# Designing a minibinder against a JAB domain protein

A lone tryptophan sits on a helix in the binding site of our target, a JAB domain-containing protein from Runella. The site also takes in tyrosines on strands and a loop that mixes greasy and charged side chains. The binder is a helical miniprotein of 68 residues.

Target sequence: MMIFKSKDGRSAVEVSQSIQKNIESYSAISGKNETGGILIGNYKWNQTLAVISEITGPPSDSKMGLTWFKRGIRGLKQLIEKSWIKGHYYIGEWHFHPYASPNPSRQDIQEMKNIATSKIYNCPEPILVIIGGCVDNFKLRVFVSLGKNQLIELYS

Starting binder: DEDSERRARIILHQGLQPYYISLLDEEFEDEAELEKALAKAKKKFSESELKKFLKKYKDQGEEIKKFL

This is the structural model for those sequences.
Amino acid sequence: MMIFKSKDGRSAVEVSQSIQKNIESYSAISGKNETGGILIGNYKWNQTLAVISEITGPPSDSKMGLTWFKRGIRGLKQLIEKSWIKGHYYIGEWHFHPYASPNPSRQDIQEMKNIATSKIYNCPEPILVIIGGCVDNFKLRVFVSLGKNQLIELYS
Amino acid sequence: DEDSERRARIILHQGLQPYYISLLDEEFEDEAELEKALAKAKKKFSESELKKFLKKYKDQGEEIKKFL
Repeated sequence: MMIFKSKDGRSAVEVSQSIQKNIESYSAISGKNETGGILIGNYKWNQTLAVISEITGPPSDSKMGLTWFKRGIRGLKQLIEKSWIKGHYYIGEWHFHPYASPNPSRQDIQEMKNIATSKIYNCPEPILVIIGGCVDNFKLRVFVSLGKNQLIELYS
Repeated sequence: DEDSERRARIILHQGLQPYYISLLDEEFEDEAELEKALAKAKKKFSESELKKFLKKYKDQGEEIKKFL
């Protein structure tokens, strides 16, 4: 169980061991290609802690290479609708940097800004989880997009 | 306060997710077409369904109404 927190304590993200293992499993299966998916969850502690309850692998219409990932959308509308009935919501994104540090690229930052301002997603503070490395040497970094187009890092 | 407004915004947006996510797989020629589609989706928005959702957050109901 990991809880990543902002320095001011106003934002936090919980990554359970089960969620971490799922992200690592998708990344291990992908090997040398980037991969990713969405994050589903809910908030606790008066909306100060985001709890990730589910992650996906790449939708079937995703495109990916050694250093890039473009998440597709197939099946996501239905998943988000079904999750909503259970009180779980779209809350963000994850992706894998094979054999590299989990550093957000300029494109990663721009994509989070696009999601945060999208009226379609209705997610004003989307979470970004980046996993880097390889089997037995994975590292996670967690970020949240806040107002004023800021992507801030959360620390465990 | 700012924290109360932030919480209300998060709650409201979560309540609205199923209404606009239907547009995820649509393509729009420009911003005018997107805004037209959003307005059409908003017409299907039910205040009755929103009220059911907001019962879970009744201590924040007044703050949430500011964003409707």

Every structure here is computed, and every verdict on binding comes from a prediction of the interface rather than a measurement. Each mutant is made from the best design so far, the baseline, and compared with it. Mutations are always in the binder.

1. What happens to binding when the binder carries Q17Y? Gln17, on the first helix, rests against the target's Tyr90 and Asn122 and hydrogen-bonds to their backbones. Predicted binding deteriorates sharply. No reliable bound structure emerges, perhaps because a bulky ring cannot fit where the slim amide reaches the backbone.

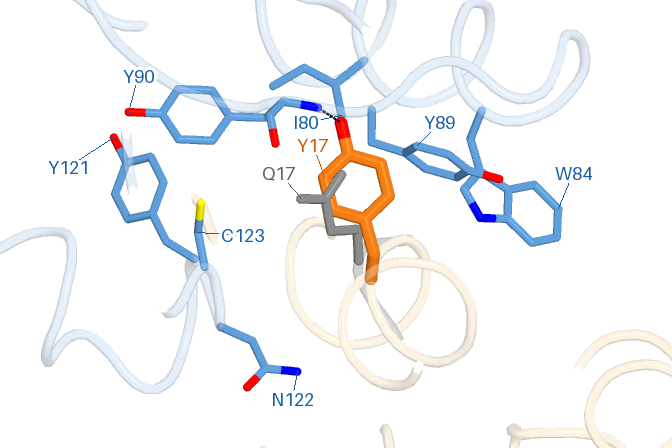
Q17Y near target Tyr90 and Asn122, with the old side chain gray, the new one orange and target residues blue. Dashes in these pictures mark polar contacts in a single prediction; the text counts only contacts that most of the models share.

2. What happens to affinity when L23H, L24M, F28W and E35K are introduced? Leu23 touches the target's Ile120, which Phe28 grazes. Leu24 nestles among target Ile73, Ile120 and Tyr121, and Glu35 forms a salt bridge with target Lys119. Predicted affinity falls steeply, and the binder's placement becomes uncertain. Disturbed hydrophobic packing and repulsion between lysines are both plausible causes.

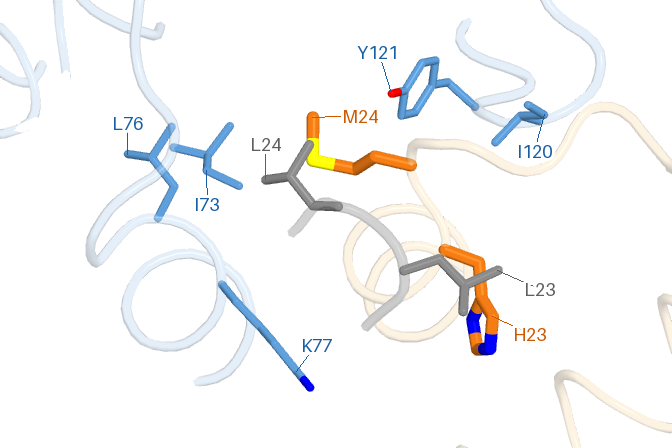
L24M and L23H beside target Ile73, Ile120 and Tyr121.

3. Is binding preserved, improved or reduced following E2Q, H13Y, P18D and S22T? His13 hydrogen-bonds to target Asn122 and touches Pro124, Pro18 lies against target Trp84, Ser22 brushes target Lys77, and Glu2 has no lasting partner. Binding is predicted to be greatly reduced, with no trustworthy complex to inspect. A charge against the tryptophan may be costly, though any of the mutations could contribute.

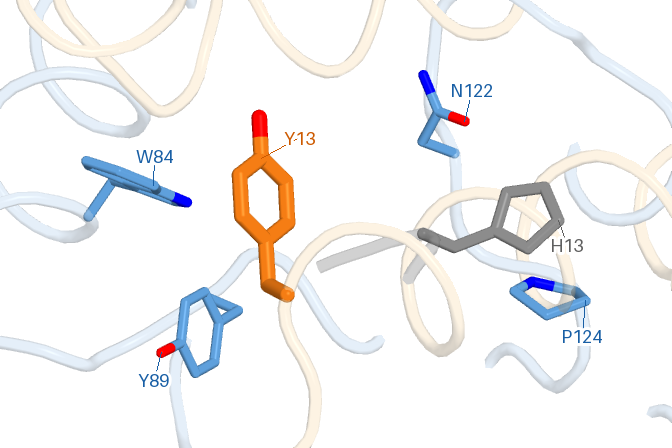
H13Y, laid onto the earlier design's pose, near target Asn122 and Pro124.

4. How does binding respond when the binder carries Y20W? Tyr20 leans on the target's Ile120. Modelled binding deteriorates. The tryptophan spreads across target Ile120, Tyr121 and Asn122, but the binder's His13 and Gln17 lose their hydrogen bonds to Asn122. The larger ring seems to gain contact at its neighbors' expense.

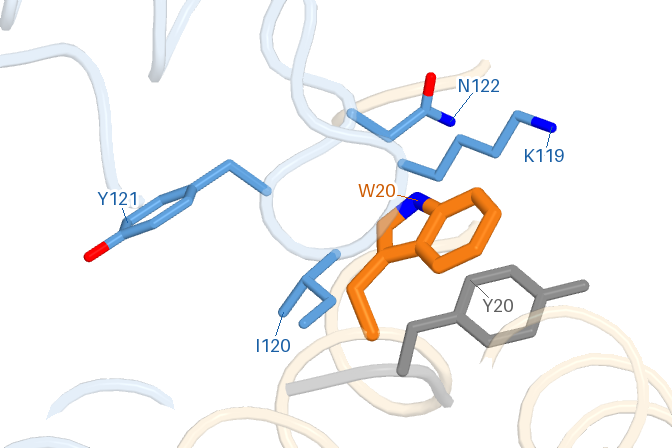
Y20W beside target Ile120, Tyr121 and Asn122.

5. What happens to affinity with Q14M, G15L, L23V and L24E? Gln14 touches target Tyr89 and hydrogen-bonds through its backbone to Trp84, which binder Gly15 skims. The leucines cover the patch around target Ile120. Predicted affinity falls a long way. Met14 adds contact with target Tyr43, but Val23 loses its hold and Glu24 keeps only Ile120. Stripping the greasy patch of its leucines is a likely, though unisolated, cause.

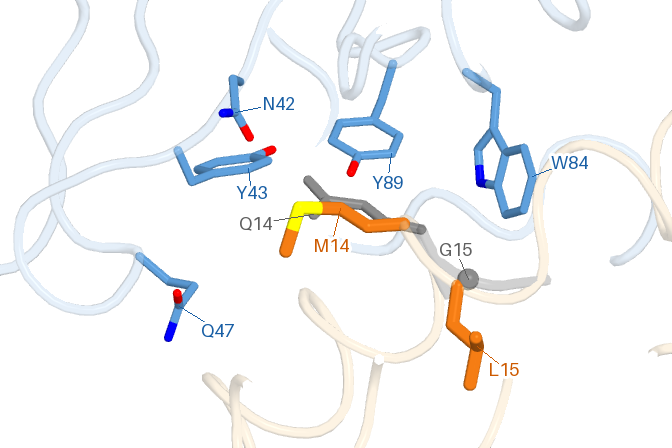
Q14M and G15L near target Tyr43, Trp84 and Tyr89.

6. Is binding preserved, improved or reduced following D3E, Q14I, S22Q and F67L? Asp3 forms a salt bridge with target Arg10, Gln14 meets target Tyr89 and Trp84, Ser22 grazes target Lys77, and Phe67 makes no regular contact. Predicted binding is improved, and all four mutations enter the baseline. Ile14 keeps the backbone hydrogen bond and lies against target Tyr43 and Tyr89, while Glu3 and Gln22 only skim the target and Leu67 stays clear. A hydrophobic side chain plausibly suits those rings, but this mutant alone cannot assign credit.

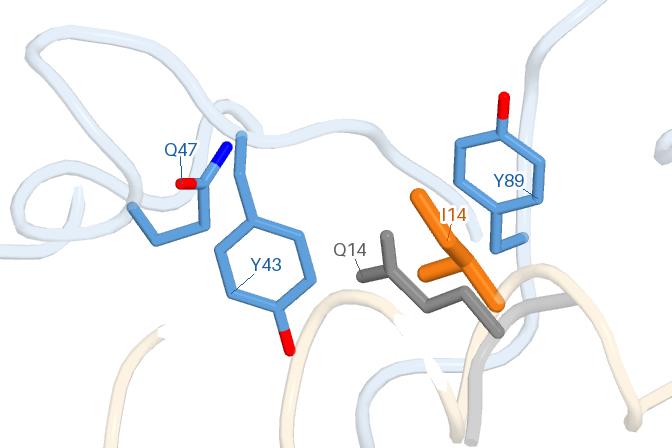
Q14I with target Tyr43, Gln47 and Tyr89.

7. What happens to binding when the binder carries R6N? Arg6 lies along target Glu125, forms a salt bridge with it and hydrogen-bonds to the backbone of target Arg10. Binding is expected to deteriorate. Asn6 manages only a hydrogen bond to Glu125, suggesting that it is too small to replace arginine's packing.

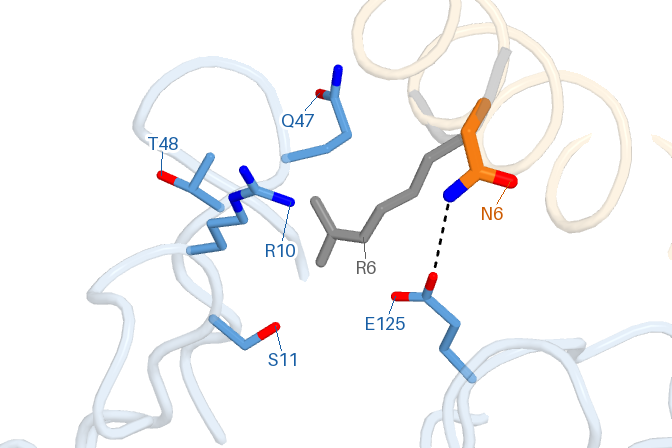
R6N near target Arg10 and Glu125.

8. What happens to affinity when H13F is introduced? His13 now sits against the target's Asn122, Cys123 and Pro124, hydrogen-bonding to the backbones of Tyr90 and Asn122. Predicted affinity rises, and H13F joins the baseline. Phe13 covers the same loop without those bonds, and binder Phe53 regains contact with target Trp84. This spot apparently values a nonpolar ring above histidine's polar interactions.

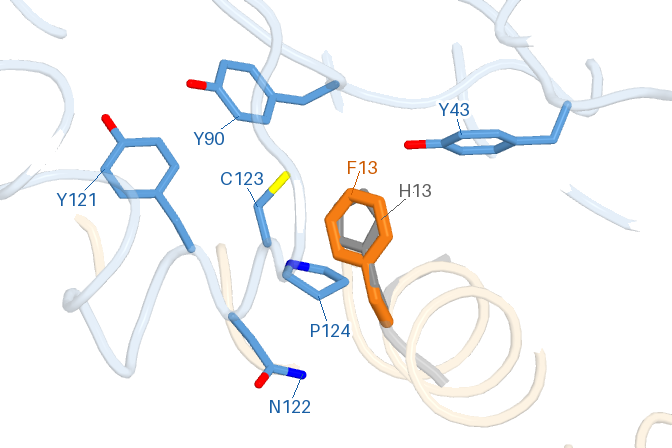
H13F beside target Asn122, Cys123 and Pro124.

9. Is binding preserved, improved or reduced following I10Q, P18A, L23A and E35M? On the target, Tyr43 and Gln47 meet the binder's Ile10, Trp84 meets its Pro18, Ile120 its Leu23, and Lys119 its Glu35. Computed binding is greatly reduced, and no dependable arrangement appears. Losing hydrophobic surface and a salt bridge together probably weakens too much of the interface at once.

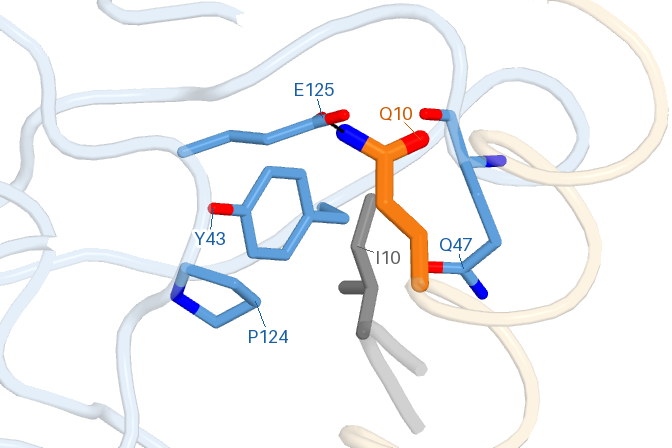
I10Q near target Tyr43 and Gln47.

10. How does binding respond when the binder carries E47K? Glu47, on the second helix, has no lasting contact with the target. Predicted binding stays about level, so the baseline stands. Lys47 finds no partner either, which may be why the charge reversal is tolerated, although binder Phe53 slips off target Trp84.

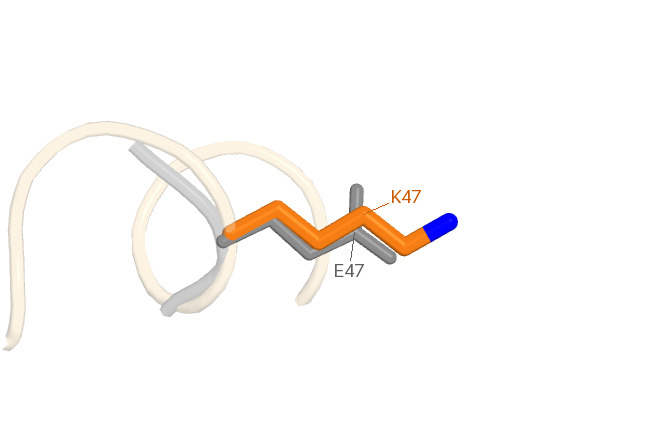
E47K, with no target residue close enough to draw.

11. What happens to affinity when D25E is introduced? Asp25, in the loop after the first helix, forms a salt bridge with target Lys77. Modelled affinity falls. Glu25 merely brushes target Ile73 and Lys77, and the bridge is gone. The charge is unchanged, so the extra carbon likely puts it in a poorer position.

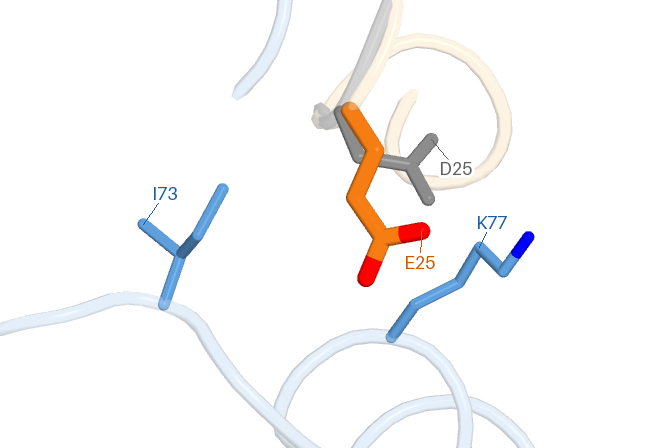
D25E beside target Ile73 and Lys77.

12. Is binding preserved, improved or reduced following A32E? Ala32 sits on the second helix without engaging the target. Predicted binding is roughly preserved, and the mutation is not kept. Glu32 also stays out of the interface, presumably leaving its charge in water.

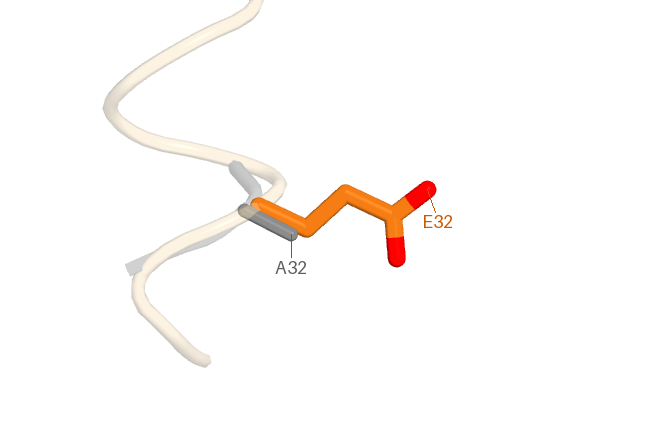
A32E, with no target residue within drawing range.

13. What happens to binding when the binder carries R6H? Arg6 packs and pairs its charge with target Glu125, and hydrogen-bonds to the backbones of target Arg10 and Gln47. Binding is expected to stay about level, and the baseline keeps arginine. His6 both hydrogen-bonds to Glu125 and rests against it, while binder Phe13 picks up target Tyr43. Set beside R6N, this suggests that a polar side chain with enough packing can do without the salt bridge.

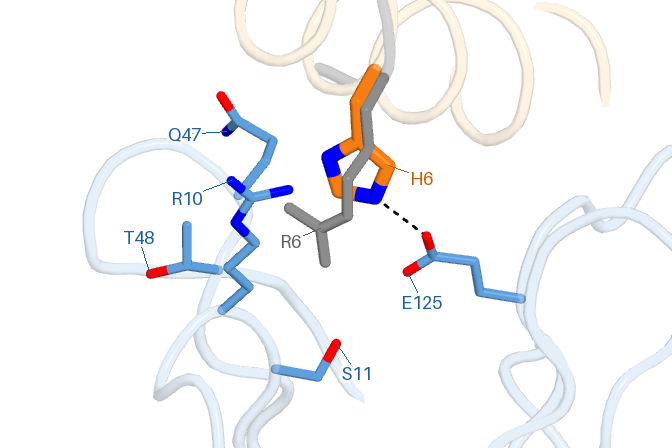
R6H near target Arg10, Gln47 and Glu125.

14. What happens to affinity with I10K, G15E, Q17F and L24I? Ile10 touches target Tyr43 and Gln47, Gly15 skims target Trp84, and Leu24 covers the target's Ile120 patch. Gln17 fits among target Ile80, Tyr89 and Tyr90, bonding to the last one's backbone. Predicted affinity falls steeply, leaving no credible bound structure. The ring at position 17 recalls Q17Y, but new charges beside aromatic surfaces could matter as much.

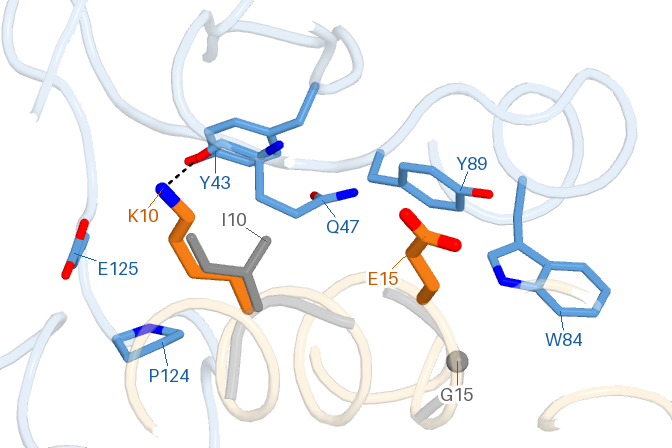
I10K and G15E near target Tyr43, Gln47 and Trp84.

15. Is binding preserved, improved or reduced following I11L, I14Q, K44E and L50F? Ile11 touches target Gln47 and Ile14 lies against target Tyr43 and Tyr89, while Lys44 and Leu50 are off the interface. Predicted binding is greatly reduced. Leu11 keeps its contact and Glu44 and Phe50 make none, but Gln14 loses Tyr43, and binder Phe13 and Gln17 each shed some packing. These modest shifts do not fully explain so large a drop.

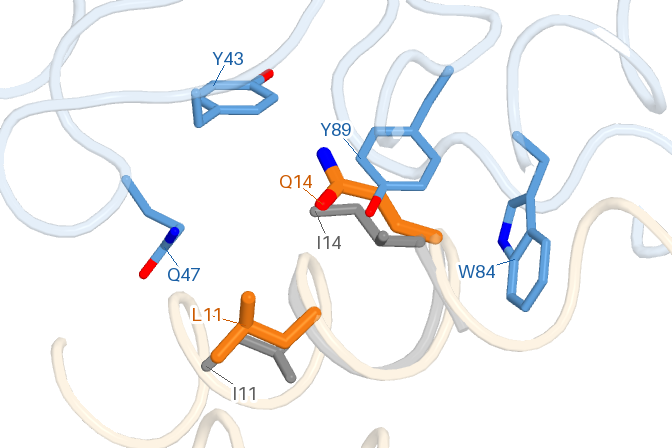
I14Q and I11L beside target Tyr43, Gln47 and Tyr89.

16. How does binding respond when the binder carries Q17I, Y20L, I21E and F53Y? Gln17 bonds to the backbone of target Tyr90, Tyr20 touches target Asn122, Ile21 meets target Ile80 and Tyr121, and Phe53 rests on target Trp84. Computed binding deteriorates severely, and the binder cannot be placed with confidence. Isoleucine cannot make glutamine's hydrogen bond, and glutamate brings charge to a greasy spot, so either might contribute.

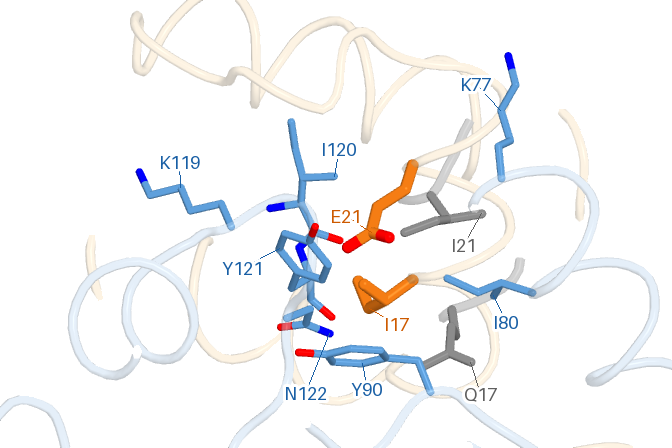
Q17I and I21E, laid onto the earlier design's pose, near target Ile80, Tyr90 and Tyr121.

17. What happens to affinity when I14Q is introduced alone? Ile14 lies against the target's Tyr43 and Tyr89, with its backbone bonded to Trp84. Predicted affinity falls. Gln14 keeps those partners, but among other shifts, binder Phe13 loses target Cys123 and binder Gln17 loses Tyr89. Isoleucine thus contributes in its own right, probably by suiting the tyrosine rings and helping to seat the helix.

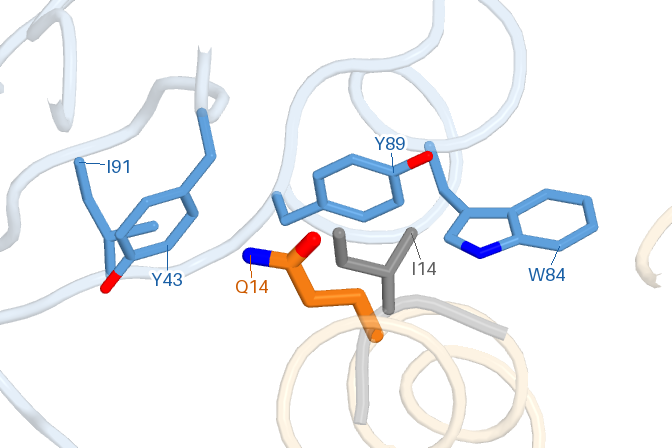
I14Q with target Tyr43, Trp84 and Tyr89.

The best design overall is mutant 8, which carries D3E, H13F, Q14I, S22Q and F67L. It is predicted to bind far better than the start, with a confidently modelled interface.

Final binder: DEESERRARIILFIGLQPYYIQLLDEEFEDEAELEKALAKAKKKFSESELKKFLKKYKDQGEEIKKLL

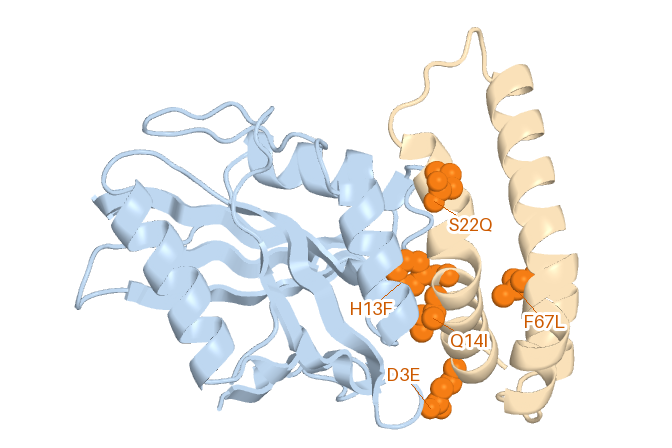
The final complex, with the target pale blue, the binder pale orange and side chains that differ from the start as orange spheres.

What does this target want? The predictions favor a binder whose first helix carries most of the interface on a largely hydrophobic face. The clearest preferences are phenylalanine at position 13, against the target's loop from Asn122 to Pro124, and isoleucine at 14, against its Tyr43 and Tyr89. Binder Ile10, Pro18, Ile21, Leu23 and Leu24 extend that face over target Tyr43, Trp84, Ile80 and Ile120, though the evidence for them comes only from combined mutations.

Among polar residues, the predictions favor glutamine at 17 to reach the backbone of target Tyr90, aspartate at 25 to pair with target Lys77, and arginine or histidine at 6 against target Glu125. Binder Glu35 pairs with target Lys119 but is never tested alone. The predictions disfavor tyrosine at 17, tryptophan at 20, asparagine at 6, glutamate at 25 and, more tentatively, charges on the hydrophobic face. Away from the interface, the charge changes at 32 and 47 make little predicted difference.